Client: The target is PaaD, a phenylacetic acid degradation thioesterase from Nitriliruptoria, possibly just one domain of it. Where does our nanobody sit?

Target sequence: MDTPPPIESRPTFPDDLADVRADLHELFVATPMYATMGISLDRWGPGWAQLSMAPTAATGNLAGSVHGGAAFTLADAAFEVACNSWGRLAVALETTCHYHRPLEIGRVARADGWEVSRGGRTATYRLQVTDDDGTVLISYLALAYRTSRYHVDVDRLPEGWG

Starting nanobody: EVQLLESGGGEVQPGGSLRLSCAASGFTVSDSLTSWYRQAPGKQREWVSVISREGVIHYAESVKGRFTISRDNAKNTLYLQMSSLRAEDTAVYYCAKMDIDGGVIEKKYWGQGTLVTVKP

A model of the two together, with the target as the first chain:
């Protein structure tokens, strides 16, 4: 099982793309699902994202635990930011979510997603959801389709970017 | 024509308050994603806060709990209420409108800015 790369080794936006990053950030944080679920975008960069959530009683399943759909949503939000982070519009083709342990109401869960491989039309991402002790709650593997559309004018992006 | 006009800037003591206004024309504020940015001398422009068409609000961590974004649909005006001001809040403040269609950022509009100075 792959582990998240150290934060210091992850790609960052160069200074001349700071305005592109700001526009993408505004797009990401305005996503209504994140507000609905109480998801925070903590840190992100090209090909990666870290998000968090403290589930409320509104996410309860029949047994009083956090619903698997809420847990999935946190992982999927991290995937969404990571695969769209280059500025090219990307959509999910396939996801695999393994539930190792339930999330707990009122306890912060953290999603960390990173790019494994990126091609012309597809890219592969791994994600983990952990609790505040670092215990892995969810493993998530995703395949993104990279569309021909961009979130920003492609002329704002250097050749070979993303 | 889309226009954004900021006002309400000025000098203030640390711990003080100001309310910035952004009068909008050529579009309806409540139908748009609108935001505040700021630019301190010698620094890059940074995002401060956003309110979506649906009323979803977010803040930069540095201002959370001290600043409040709001809008008045009857006046077509965006506001930023600033409290507990600090020296690091000194900047030119800009309002912005971002047009999004299908996940694509079509265009971003900026006001001319209003200066906020927090005395040391």
């Amino acid at each position: 099982m792959d582990t998240p790369p150290p934060i210091e080794s992850r790609p960052t936006f160069p200074d001349d793309l700071a305005d592109v990053r700001a526009d993408l950030h505004e797009l990401f944080v305005a996503t209504p699902m994140y507000a609905t679920m109480g998801i925070s975008l903590d840190r992100w960069g090209p090909g990666w994202a870290q998000l968090s959530m403290a589930p409320t009683a509104a996410t309860g399943n029949l047994a009083g635990s956090v619903h698997g759909g809420a847990a999935f949503t946190l992982a999927d939000a991290a995937f969404e930011v990571a695969c769209n982070s280059w500025g090219r519009l990307a959509v999910a083709l396939e996801t695999t979510c393994h539930y190792h342990r339930p999330l707990e109401i009122g306890r912060v869960a953290r999603a960390d997603g990173w790019e494994v491989s990126r091609g012309g039309r597809t890219a592969t991402y791994r994600l983990q959801v952990t609790d505040d002790d670092g215990t892995v709650l969810i493993s998530y593997l995703a395949l993104a389709y990279r569309t021909s559309r961009y979130h920003v004018d492609v002329d704002r992006l250097p050749e070979g970017w993303g | 024509e889309v226009q954004l006009l900021e006002s309400g800037g000025g000098e203030v003591q640390p711990g003080g308050s100001l309310r910035l206004s952004c009068a909008a024309s050529g579009f309806t504020v409540s139908d748009s994603l609108t935001s505040w940015y700021r630019q301190a001398p010698g620094k890059q422009r940074e995002w401060v806060s956003v309110i979506s068409r649906e009323g979803v609000i977010h803040y930069a961590e540095s201002v959370k709990g001290r600043f409040t974004i709001s809008r008045d649909n009857a006046k077509n005006t965006l506001y930023l209420q600033m409290s507990s001001l600090r020296a690091e809040d000194t900047a030119v403040y800009y309002c912005a409108k971002m047009d999004i269609d299908g996940g694509v950022i079509e265009k971003k509009y900026w006001g001319q800015g209003t200066l906020v100075t927090v005395k040391p």

Consultant: Mainly on a helical stretch of the target, with acidic Asp23 and Glu26 beside nonpolar Leu27, Val29, Ala30 and Ala35, and on a loop around His151. Numbering is sequential along each chain. All structures and binding outcomes here are computed, not measured.

Client: Would V104I outcompete the starting design for the target?

Consultant: Yes, it is predicted to. In the binder's CDR3, Val104 only grazes the target's Arg149, Tyr150 and His151, whereas Ile104 rests against Arg149. The extra carbon probably helps it reach that loop. This becomes the template, the best design so far, on which the next trial builds.

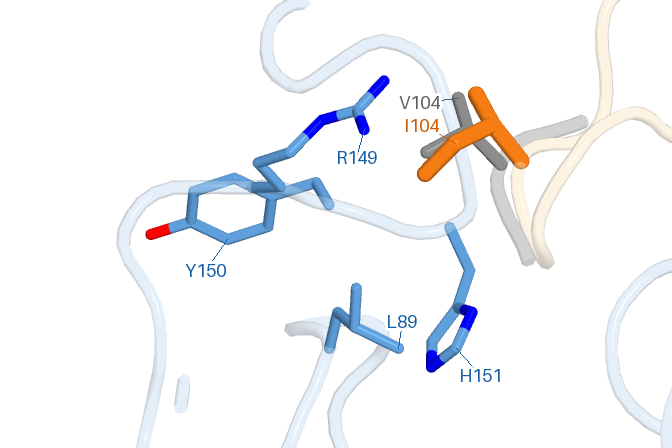
V104I beside target Leu89, Arg149, Tyr150 and His151, with the old side chain gray, the new one orange and target residues blue. The close-ups each come from a single predicted structure, whose polar contacts are dashed; a bond that most other predictions lack is treated as absent in the text.

Client: How should E54I with I100L rank against the template?

Consultant: Below it in predicted binding, so the template stays. In CDR2, Ile54 settles against the target's Pro32, which Glu54 hardly reached. In CDR3, Leu100 meets the target's Leu27, as Ile100 did. These contacts don't explain the loss, and neither substitution can be singled out.

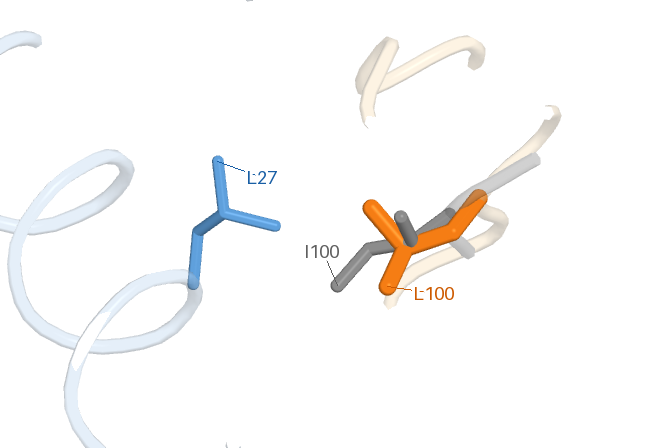
I100L beside target Leu27.

Client: Predict the consequence of I104D for target engagement.

Consultant: Probably far weaker engagement. Ile104 lies against the target's Arg149, but the aspartate variant has no reliable placement, so its contacts are unknown. A nearby arginine is no guarantee that an acid will fit; this position seems to prefer nonpolar packing.

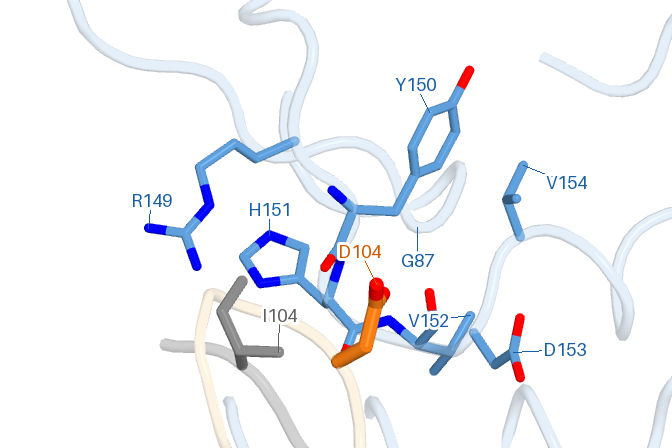
I104D laid onto the earlier design's pose, near target Arg149, Tyr150, His151 and Asp153.

Client: Is M98R a gain or a loss for binding?

Consultant: A large predicted loss. Met98 in CDR3 nestles against the target's Asp23, Glu26 and Leu27. Arginine still touches Asp23, forms a salt bridge with Glu26 and hydrogen-bonds to the Asp23 and His151 backbones. Some contacts appear elsewhere, but the binder's Ile100, Gly103 and Ile105 lose links to the target's Leu27, His151 and Asp23, respectively. The new polar bonds may not repay the cost of burying a charge in methionine's place.

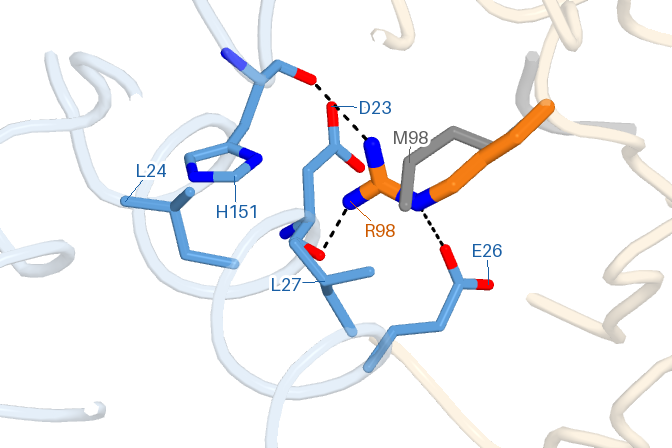
M98R near target Asp23, Glu26, Leu27 and His151, with the old binder laid onto the new pose.

Client: Would swapping the template for V56N plus M98R improve our hit?

Consultant: No, a major setback is predicted. Asn56 in CDR2 touches the target's Ala35, as valine did. Arg98 again pairs with the target's Glu26, while the binder's Gly103 and Ile105 lose their backbone hydrogen bonds to target His151. Arginine is the likely cause, given its result alone.

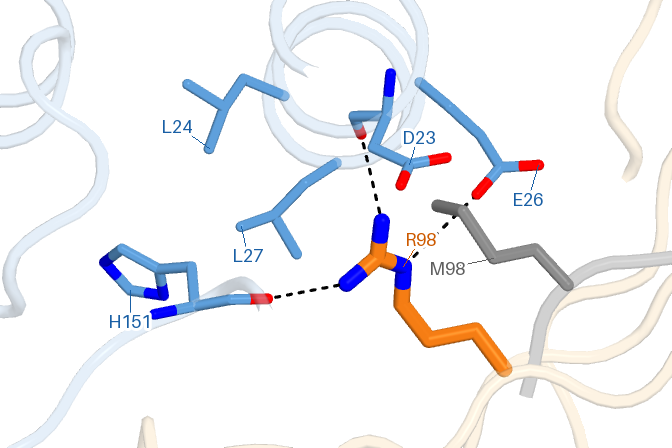
M98R among target Asp23, Leu24, Glu26, Leu27 and His151.

Client: What's the verdict on L33N?

Consultant: Neutral, with predicted binding about unchanged. Leu33 in CDR1 leans on the target's Glu26, while asparagine only brushes Glu26 and Ala30. That packing appears dispensable, though the template keeps leucine.

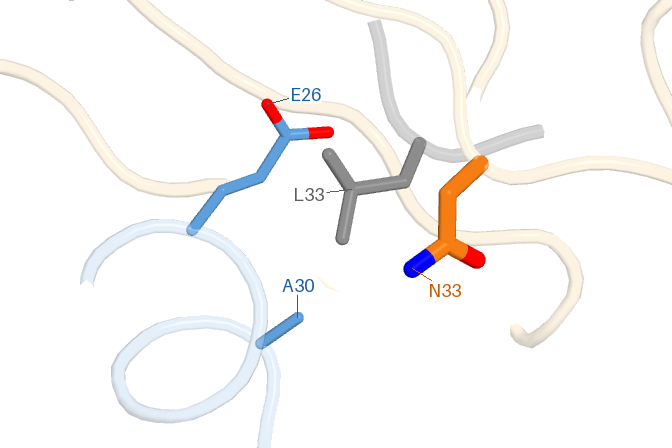
L33N beside target Glu26 and Ala30.

Client: Would M98A outcompete the template?

Consultant: No, it is expected to lose. Alanine gives up methionine's packing against the target's Asp23, Glu26 and Leu27 and makes no lasting contact itself. It is presumably too short to fill the space.

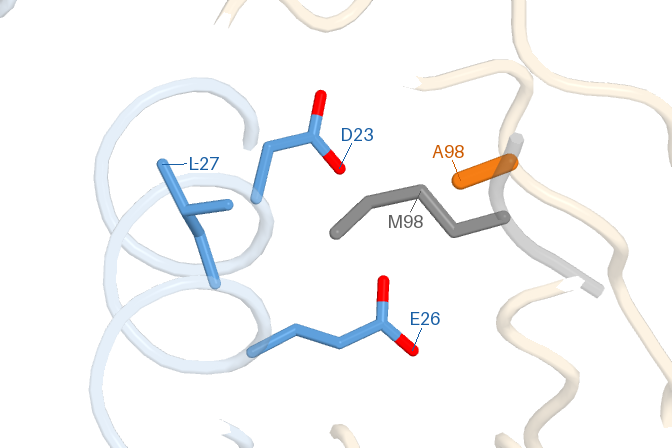
M98A facing target Asp23, Glu26 and Leu27.

Client: How should M98I rank against the template?

Consultant: Far below it, by prediction. Of methionine's target partners, isoleucine keeps only Glu26, although the binder's Ile104 gains contact with target His151. Being nonpolar is apparently not enough: methionine's flexible, unbranched chain may fit where a branched one cannot.

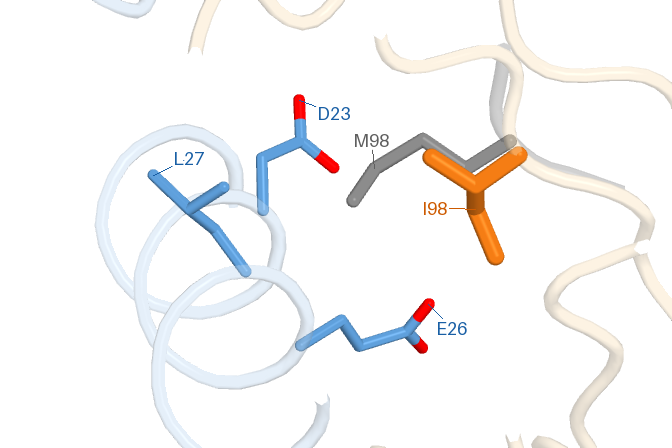
M98I facing target Asp23, Glu26 and Leu27.

Client: What does K108R do to target engagement?

Consultant: It is predicted to weaken it greatly. At this CDR3 position, both lysine and arginine form salt bridges with the target's Asp23 and Glu26, so the contacts offer no explanation. Perhaps arginine's broad head fits less well than lysine's compact amine.

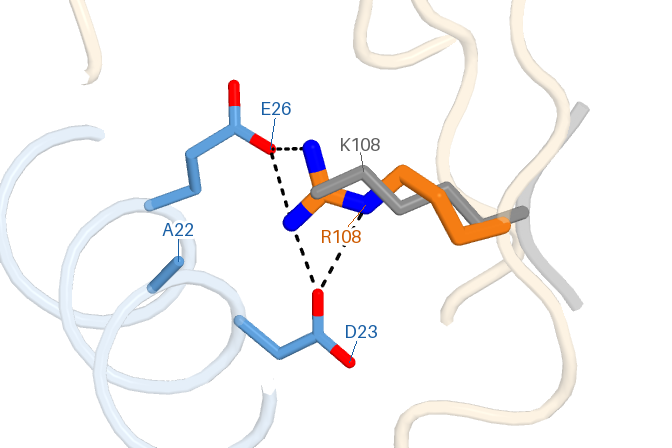
K108R near target Ala22, Asp23 and Glu26.

Client: Is S35F a gain or a loss?

Consultant: A loss, as modelled. Ser35 in CDR1 hydrogen-bonds to the target's Glu26, whereas phenylalanine merely presses against it. The binder's Tyr37 also loses its hydrogen bond to that glutamate, and its Leu33 and Val50 lose their packing there. Binder Arg45 gains salt bridges to target Asp23 and Glu26, but these seemingly cannot make up for the lost hydroxyl partners.

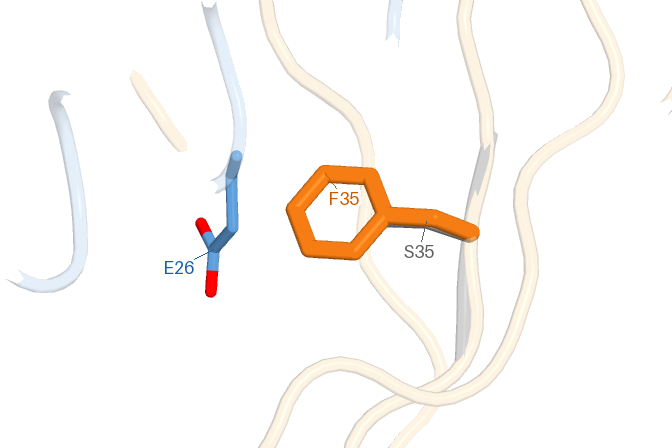
S35F beside target Glu26, with the old binder laid onto the new pose.

Client: Would switching to I100Y improve our hit?

Consultant: Yes, a predicted improvement, and it becomes the template. Tyr100 lies against the target's Leu27, as isoleucine did, and the binder's framework Gln44 gains packing with target Asp15. The broad ring may cover Leu27 better, though the contacts alone don't establish that.

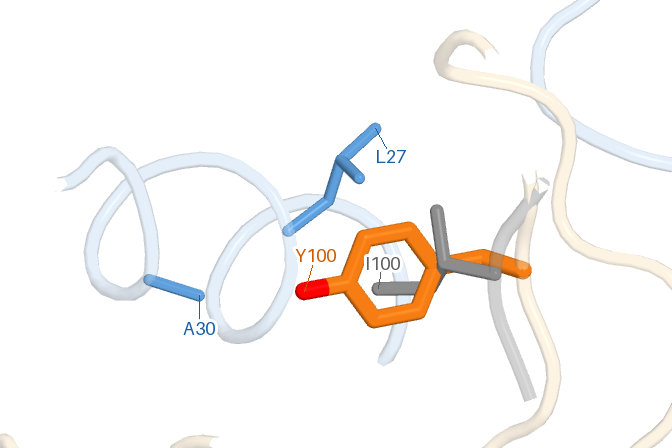
I100Y near target Leu27 and Ala30.

Client: What's the verdict on M98R in this template?

Consultant: Unfavourable, with far weaker predicted binding. Methionine's packing against the target's Asp23, Glu26 and Leu27 gives way to a salt bridge with Glu26 and a hydrogen bond to the His151 backbone, and contacts shift elsewhere. Again, charge pairing seems a poor replacement for methionine's fit.

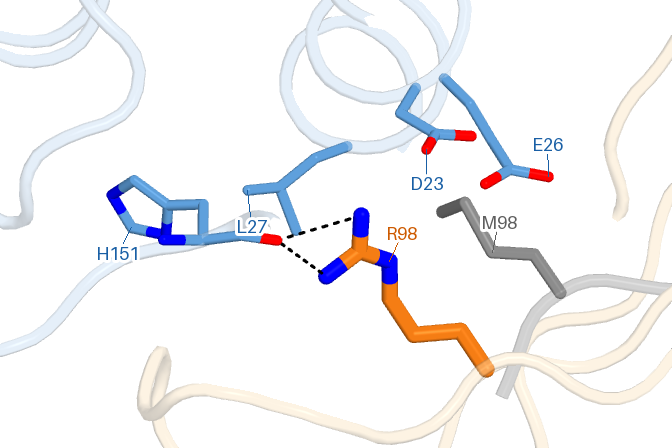
M98R among target Asp23, Glu26, Leu27 and His151.

Client: Would V56N alone outcompete the template?

Consultant: Plausibly not; they are predicted to be evenly matched, so valine stays. Asparagine keeps valine's contact with the target's Ala35, adds Tyr34, and hydrogen-bonds to the backbones of Val29, Thr31 and Ala35. Binder Gln44 loses its packing with target Asp15. The new bonds may only offset the cost of taking an amide out of water.

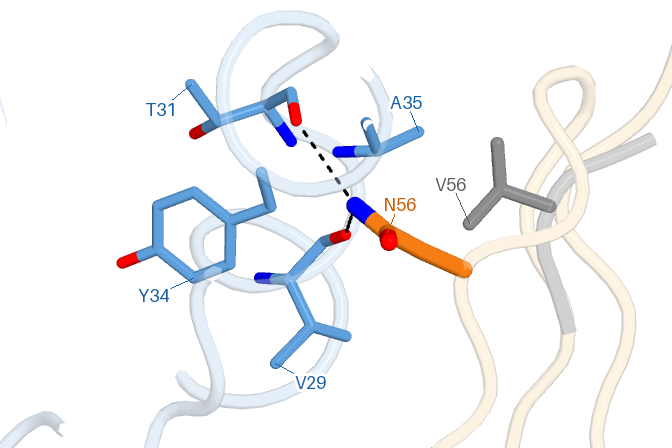
V56N beside target Val29, Thr31, Tyr34 and Ala35.

Client: Where does V50A with G103H rank against the template?

Consultant: Far below it in computed binding. In CDR2, Ala50 all but loses valine's contact with the target's Glu26. In CDR3, His103 keeps glycine's backbone hydrogen bond to the target's His151 and adds packing against His151 and Leu89. A gap at binder position 50 or crowding at 103 could be responsible; this trial can't separate them.

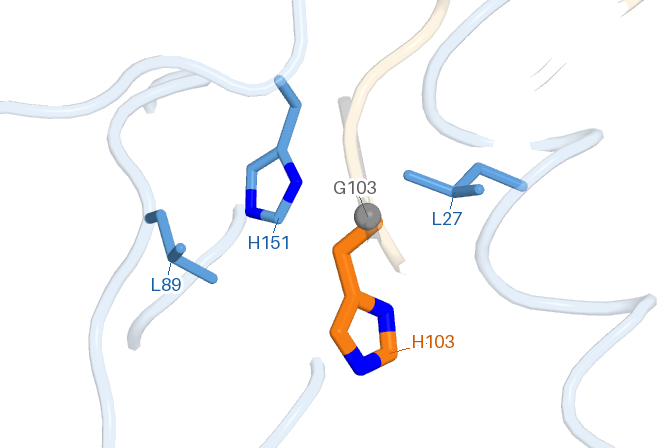
G103H near target Leu27, Leu89 and His151.

Client: Predict the effect of S52T on engagement.

Consultant: Probably no real change, so serine stays. Ser52 in CDR2 touches the target's Ala30, and threonine reaches Val29 too. Meanwhile, binder His58 loses its hydrogen bond to that valine's backbone, and binder Gln44 its packing with target Asp15. The changes may cancel.

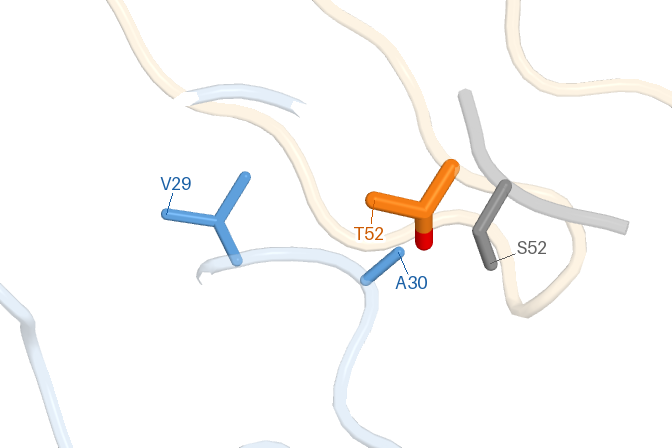
S52T beside target Val29 and Ala30.

Client: Is V56N with H58S a gain or a loss?

Consultant: A predicted gain, and both substitutions enter the template. Where Val56 simply touched the target's Ala35, Asn56 hydrogen-bonds to the Val29, Thr31 and Ala35 backbones. Nearby in CDR2, Ser58 trades histidine's bond to the target's Val29 backbone for one to His25, while still touching Val29. Since V56N alone is neutral, serine makes the difference here, perhaps by leaving that backbone to asparagine. Whether H58S would help alone is unknown.

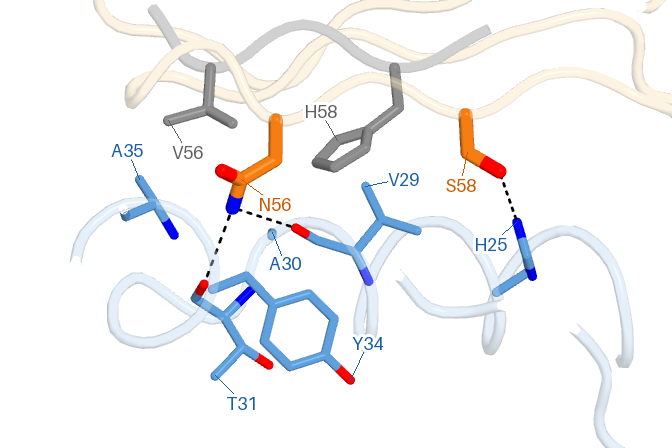
V56N and H58S near target His25, Val29, Thr31 and Ala35.

Client: Would swapping the template for N56Q improve our hit?

Consultant: No, it is predicted to be a lateral change, and asparagine stays. The longer glutamine lies against the target's Tyr34 and Ala35 and replaces asparagine's hydrogen bonds with one to the backbone of target Ile39. This patch seems to accommodate either amide.

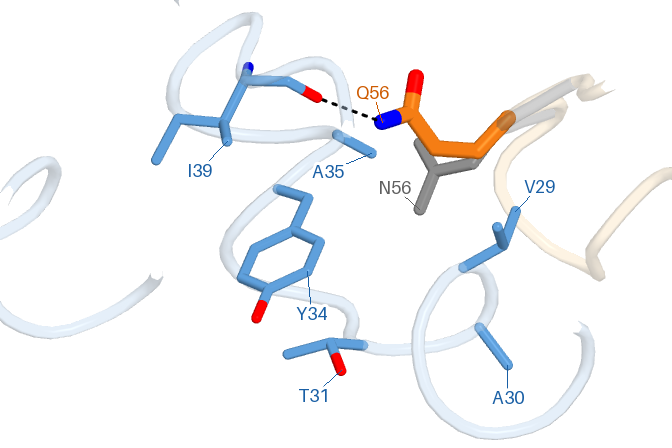
N56Q near target Val29, Thr31, Tyr34, Ala35 and Ile39.

Client: Which design is best overall?

Consultant: The one carrying V56N, H58S, I100Y and V104I. Its predicted binding is far better than the starting design's, and its interface is modelled with confidence.

Final nanobody: EVQLLESGGGEVQPGGSLRLSCAASGFTVSDSLTSWYRQAPGKQREWVSVISREGNISYAESVKGRFTISRDNAKNTLYLQMSSLRAEDTAVYYCAKMDYDGGIIEKKYWGQGTLVTVKP

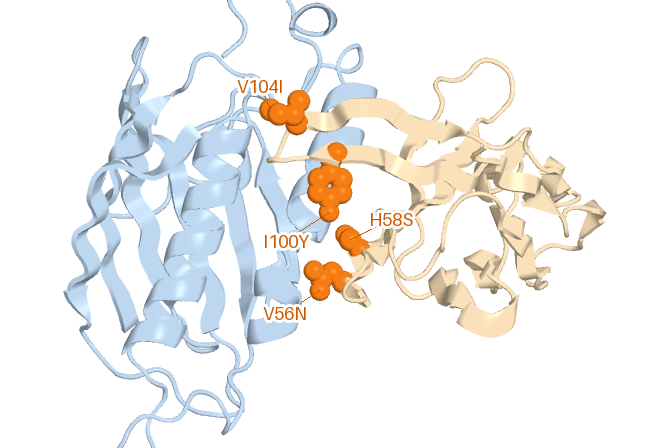
The whole final complex, with the target pale blue, the binder pale orange and side chains that differ from the start as orange spheres.

Client: What does this target want from a binder?

Consultant: The predictions favour closely fitted partners for the target's acidic pair. The binder's Ser35, Tyr37 and Trp47 hydrogen-bond to target Glu26, while its Lys108 and flexible Met98 meet both that glutamate and target Asp23.

In CDR3, they favour tyrosine at 100 against the target's Leu27 and isoleucine at 104 against its Arg149, with the backbones of binder Gly103 and Ile105 holding target His151. In CDR2, they favour an amide at 56 that reaches the target's backbone, together with a small serine at 58 bonding to its His25. Binder positions 33 and 52 tolerate the substitutions tried.

They argue against arginine, alanine or isoleucine at binder position 98, arginine at 108, aspartate at 104 and phenylalanine at 35, and against the pairs E54I with I100L and V50A with G103H. Around this target's acids, shape appears to matter as much as charge.